Student: The target is a bacterial SRPBCC family protein.

Target sequence: MPSYEVFIDIQAPPDLIWPVLSDVVAWPDWLPTVTSVQPLQGRSLKLGSRYTVKQPKLRPATWVVTELVPLQRFTWQAQSPGLLMVAEHSVEVNSATSSRARLRFSFTGLLGVPFSWLYRSITKSYLAQEATSLQRKVEDKA

Starting minibinder: MEEESKEEEEEFKKRAKAIIKKLIELDKNGEGLSDEEVEEFFYELYKKGNPRYFEIFIELYEEELAKQ

Structure prediction before any mutation:
């Protein structure tokens, strides 16, 4: 199962990171890798919530929340014929003033290998930009 | 490599288009991906491991999904 992963330390506790990370509808305001996030049920992140996400150079996809642990992590998945993409987002405490965010993106299913290979550069780039943008957004508020 | 032909590429494209249509049908019907032709196609594709054919397949796949 091909996957890509990024870690970034953010000088803030999870209480300051999670509201930024989990408000996915607001991502286009600070995240250059996301053009729009259209909720299909409602803004708030909930198990089973669906969002149509548009990103530069990528086909729009509908993501469904499959795991949600407030202040800690959420996972959402996008399915298309022969392909399942899984994006994991987590925040762990380092210290009273520092946390580590982890972003992981996986390509699974029959098309997982060719998609992972062909899109390796853009996937790595977007994950790095997402991590850096999250850090900046949170730390600039401090 | 000198005989890597447009003919081989065109034949691959024809097979790939048929497989993509099957994948879309299976996805619509909620069926698993247990189809003999689909399994054989991906087995051969991965056994060969040629990035050019990965690129061709993904391009055709994206084109077909854009029509949806």

Tutor: All structures and binding effects here come from computational predictions, not laboratory measurements.

Student: What do the binder substitutions F42→L and Y61→F do in the first trial?

Tutor: The variant scores far below the starting design. Originally, F42 in helix 2 meets target L110 and L111, while Y61 in helix 3 hydrogen-bonds to target S80 and the P81 backbone. Phenylalanine lacks that hydroxyl, which may explain why no reliable complex emerges, though L42 could contribute.

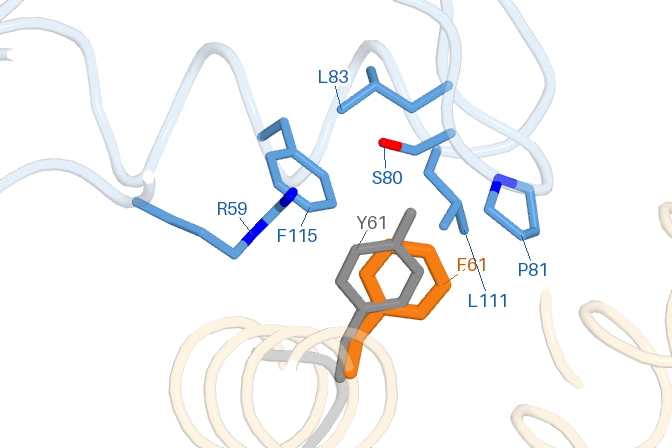
Binder Y61→F near target S80 and P81, with the old side chain gray, the new one orange and target residues blue. Throughout, dashed lines are the polar contacts of just the one model drawn; the discussion ignores those that don't recur across predictions.

Student: What about Y46→A with Y61→Q?

Tutor: This is a much poorer predicted binder, with no dependable placement. Alanine removes the helix 2 side chain that hydrogen-bonds to the target's L110 backbone and touches V113 and P114. Glutamine gives up the ring lying against target P81, L111 and F115.

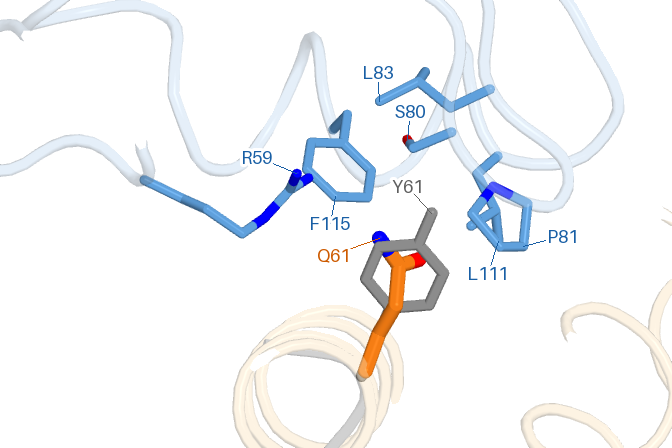
Binder Y61→Q, overlaid on the earlier pose, near target P81, L111 and F115.

Student: And F54→A with L65→F, both in helix 3?

Tutor: They underperform badly in silico, leaving the binding mode uncertain. In the parent sequence, F54 touches target P114, and L65 meets target R59 and P81. A gap at one site or crowding at the other could be responsible.

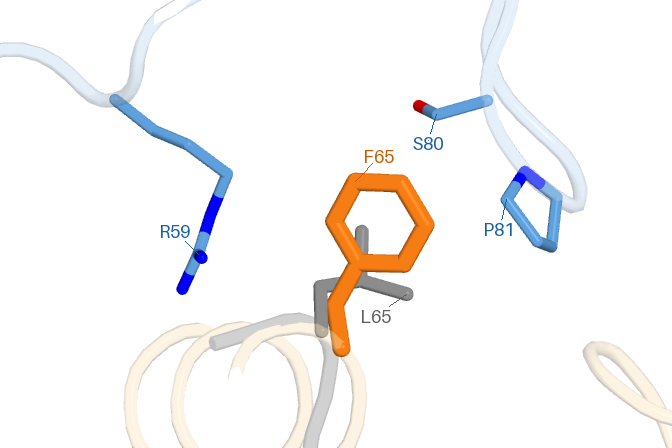
Binder L65→F beside target R59, S80 and P81.

Student: How do E55→V and E62→D fare?

Tutor: They score below the parent sequence. Binder position 55 shifts from target L118 to W117. Aspartate at 62 keeps the charge but seems too short to retain the salt bridge to target R59 and hydrogen bond to Y119.

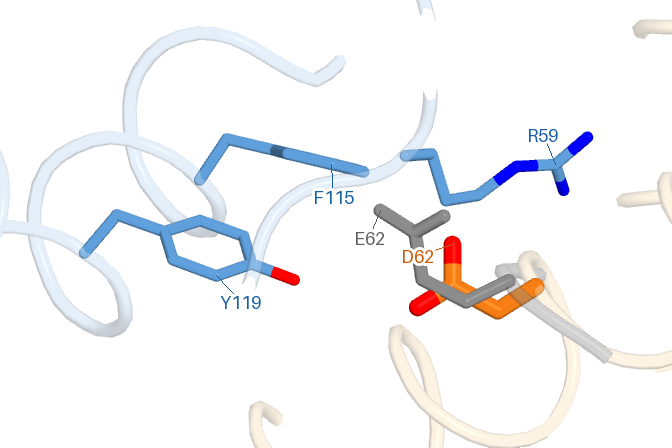
Binder E62→D with target R59, F115 and Y119.

Student: Suppose I58→K accompanies L65→F?

Tutor: That is expected to reduce affinity sharply, and no convincing arrangement appears. Binder I58, in helix 3, sits among target P114, F115, L118 and Y119, where a charge is probably unwelcome. L65→F may share the blame.

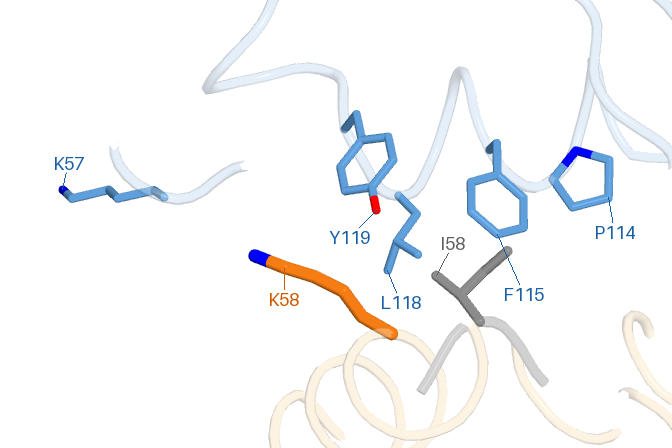
Binder I58→K among target P114, F115, L118 and Y119.

Student: What about D27→S with I58→L?

Tutor: The pair scores far below the parent sequence. Serine in helix 1 loses the hydrogen bond to target Q79. Leucine keeps target F115 and L118 but loses P114 and Y119, suggesting that shape matters alongside hydrophobicity.

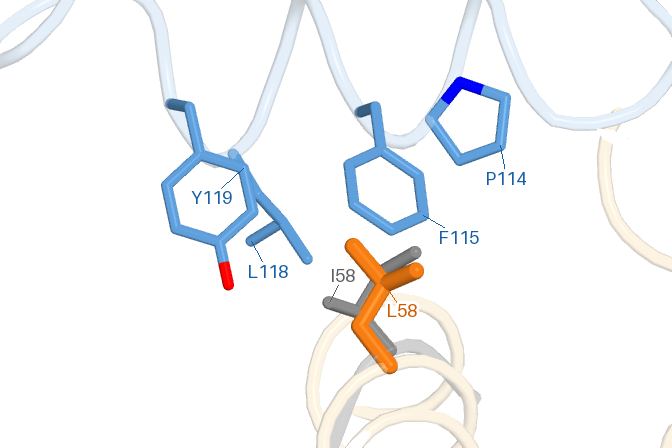
Binder I58→L with target P114, F115, L118 and Y119.

Student: And E55→G with Y61→L?

Tutor: They give a far poorer predicted binder that cannot be placed reliably. Glycine removes the side chain touching target L118 and may loosen helix 3, while leucine cannot supply tyrosine's hydrogen bonds.

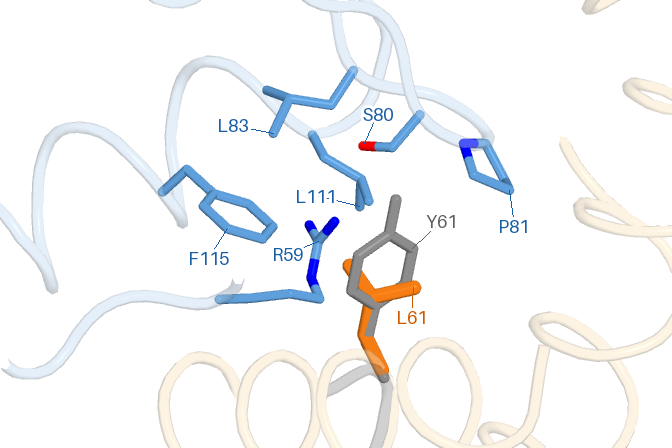
Binder Y61→L, overlaid on the earlier pose, near target S80 and P81.

Student: What happens with L23→I and D27→Q in helix 1?

Tutor: The variant underperforms heavily in silico. Binder I23 settles against target P81, which leucine only grazes, and Q27 trades the hydrogen bond to target Q79 for one to the G82 backbone. These contacts do not readily explain such a drop.

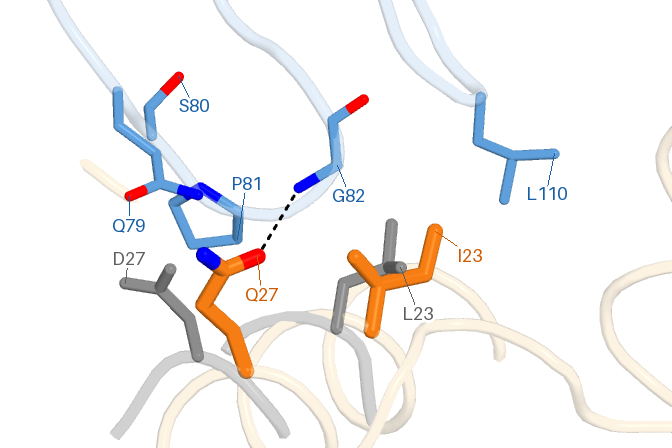
Binder D27→Q and L23→I around target Q79, P81 and G82.

Student: How about D27→T with Y46→I?

Tutor: This scores above the parent sequence, and both substitutions carry forward. Binder T27 still touches target P81, and I46 retains target V113 and P114. Hydrogen bonds to target Q79 and L110 disappear, as does binder E62's bond to target Y119. Nonpolar fit may matter more here, but neither substitution is tested alone.

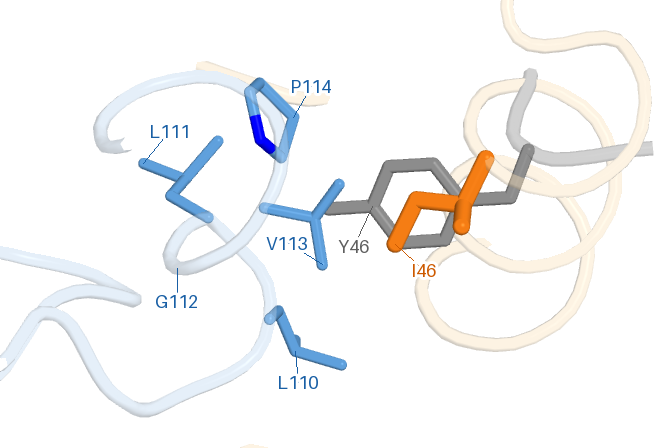
Binder Y46→I beside target L110, V113 and P114.

Student: From that parent sequence, what do L33→T and E55→F do?

Tutor: They are expected to reduce affinity. Binder loop residue L33 rests against target G82 and L110, whereas threonine only brushes L110. F55 largely loses glutamate's contacts with target W117 and L118. Binder I46 also leaves target V113 and P114 while L23 gains contacts, suggesting a shifted fit.

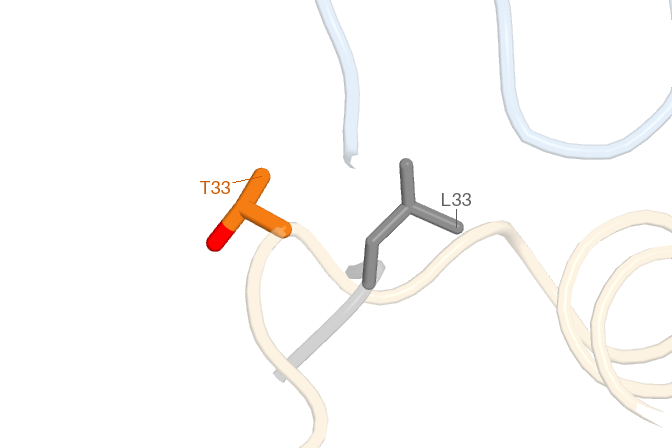
Binder L33→T, with the old binder overlaid on the new pose.

Student: And F42→V with E62→F?

Tutor: This variant outperforms the parent sequence in silico and replaces it. The smaller V42 still reaches target L110 and L111. F62 gives up the salt bridge but lies against target R59 and F115, so added nonpolar contact may compensate, though either substitution could drive the gain.

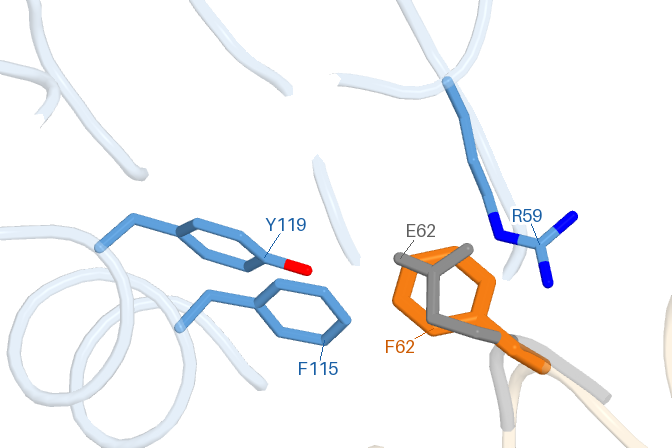
Binder E62→F near target R59, F115 and Y119.

Student: What follows from Y61→R and F62→Y?

Tutor: Predicted binding is much poorer. Arginine preserves the hydrogen bonds to target S80 and P81 but loses the close fit against that proline, so those bonds may not suffice. Binder Y62 also loses target F115, and binder P51 loses target W117.

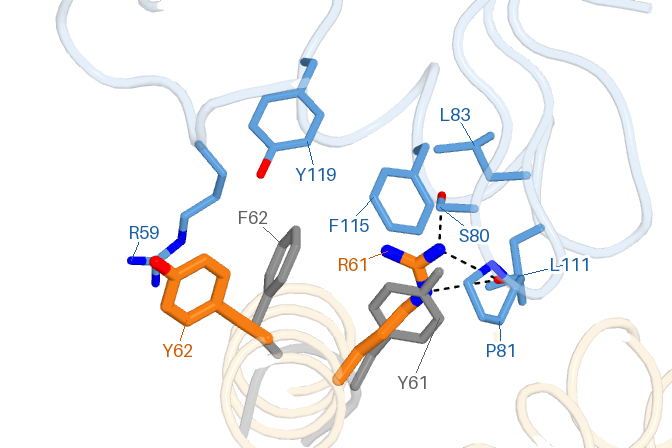
Binder Y61→R and F62→Y with target R59, S80, P81 and F115.

Student: What about F57→Q with Y61→Q?

Tutor: They score far below the parent sequence, without a trustworthy complex. Both original helix 3 rings touch target L111, and polar amides probably cover that leucine poorly.

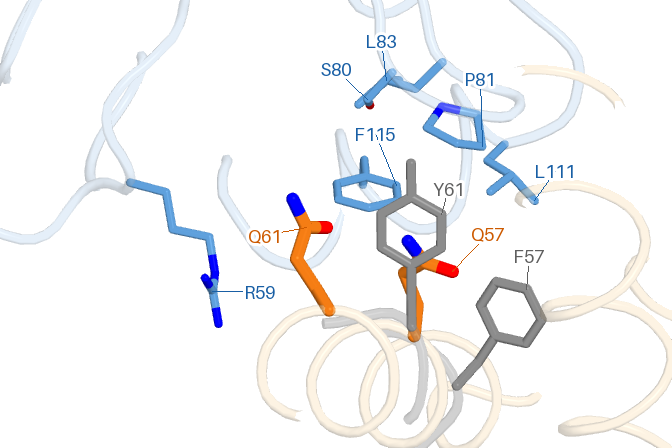
Binder Y61→Q and F57→Q, overlaid on the earlier pose, near target P81, L111 and F115.

Student: And I24→L with Y61→W?

Tutor: Expected affinity falls steeply, and the binder's placement becomes uncertain. Both original residues touch target P81. Tryptophan is aromatic but bulkier and lacks the hydroxyl, while leucine branches differently, so either might spoil the fit.

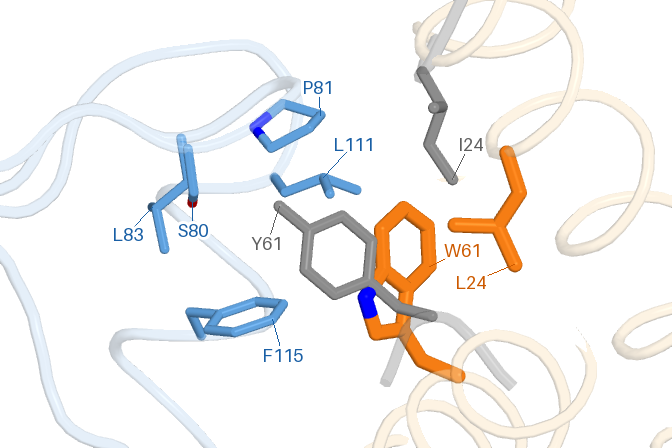
Binder Y61→W and I24→L around target S80, P81 and L111.

Student: How do I58→S and F62→A fare?

Tutor: They underperform greatly in silico, with no well-defined docking. These small side chains probably leave uncovered the target surface that binder I58 and F62 occupy, spanning R59, P114, F115 and L118.

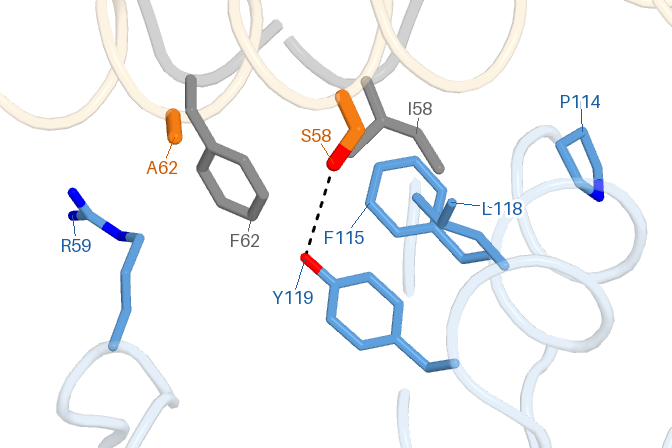
Binder I58→S and F62→A with target R59, P114, F115 and L118.

Student: What if L33→T comes with V42→Y?

Tutor: The result is a far poorer predicted binder. T33 has no lasting target contact, although leucine here only grazes target G82. Y42 keeps target L110 and L111 and adds P114. The contacts leave the loss unexplained, though tyrosine's bulk is a possible cause.

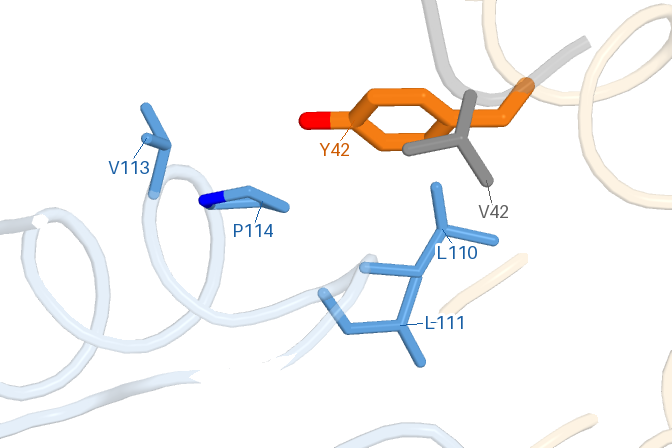
Binder V42→Y beside target L110, L111 and P114.

Student: And V42→I with F54→L?

Tutor: They score below the parent sequence. Binder I42 still meets target L110 and L111, and L54 still meets target P114 and W117. With the partners unchanged, subtler differences in shape may be responsible.

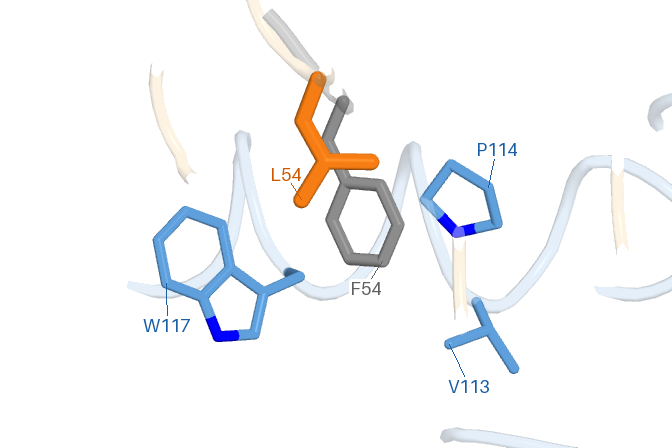
Binder F54→L near target V113, P114 and W117.

Student: What do K17→R and L23→I do?

Tutor: They are expected to enhance affinity, and both are kept. Position 17 in helix 1 has no persistent target contact either way. I23 reaches target P81 and L110 as well as L111, and binder L33 regains target L110. That wider coverage plausibly helps, but L23→I also appears in the poorer variant with D27→Q, so its value may depend on context, and R17 could contribute.

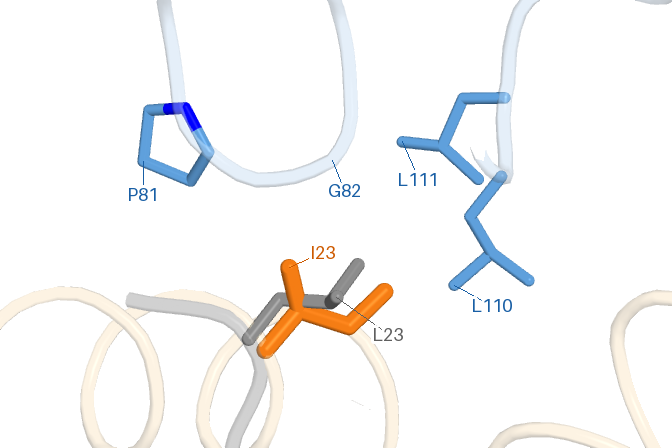
Binder L23→I with target P81, G82, L110 and L111.

Student: Which design is best overall?

Tutor: The one combining K17→R, L23→I, D27→T, F42→V, Y46→I and E62→F, which scores far above the start and has a confidently predicted interface.

Final sequence: MEEESKEEEEEFKKRARAIIKKIIELTKNGEGLSDEEVEEFVYELIKKGNPRYFEIFIELYFEELAKQ

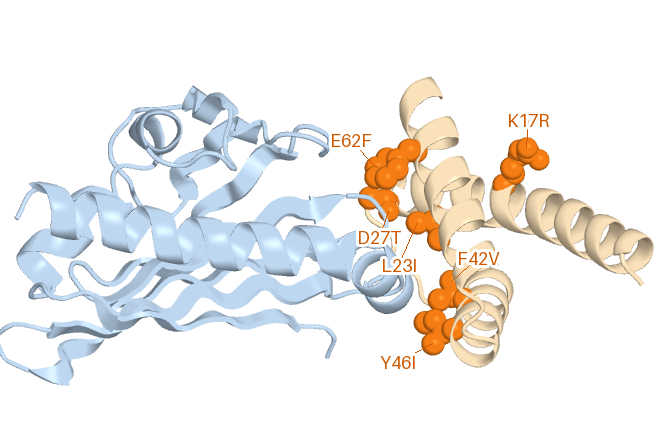
The final complex, with the target pale blue, the binder pale orange and side chains changed from the start as orange spheres.

Student: So what does this target want from a binder?

Tutor: The predictions favor a closely fitted, mostly nonpolar face around binder Y61, whose hydroxyl bonds to target S80 and the P81 backbone while its ring meets P81, L111 and F115. Every variant replacing it scores far lower, although each carries another substitution.

Compact branched side chains suit helices 1 and 2: binder I23, I24 and T27 surround target P81, V42 meets target L110 and L111, and I46 covers target V113 and P114. In helix 3, the predictions favor aromatic F54, F57 and F62 with isoleucine at 58, together covering the target's stretch from L111 to L118.

They disfavor variants with small or polar replacements at those helix 3 positions, threonine at binder 33, tyrosine at 42 or phenylalanine at 65. The salt bridge to target R59 and the hydrogen bonds away from binder Y61 appear dispensable when the nonpolar fit is good.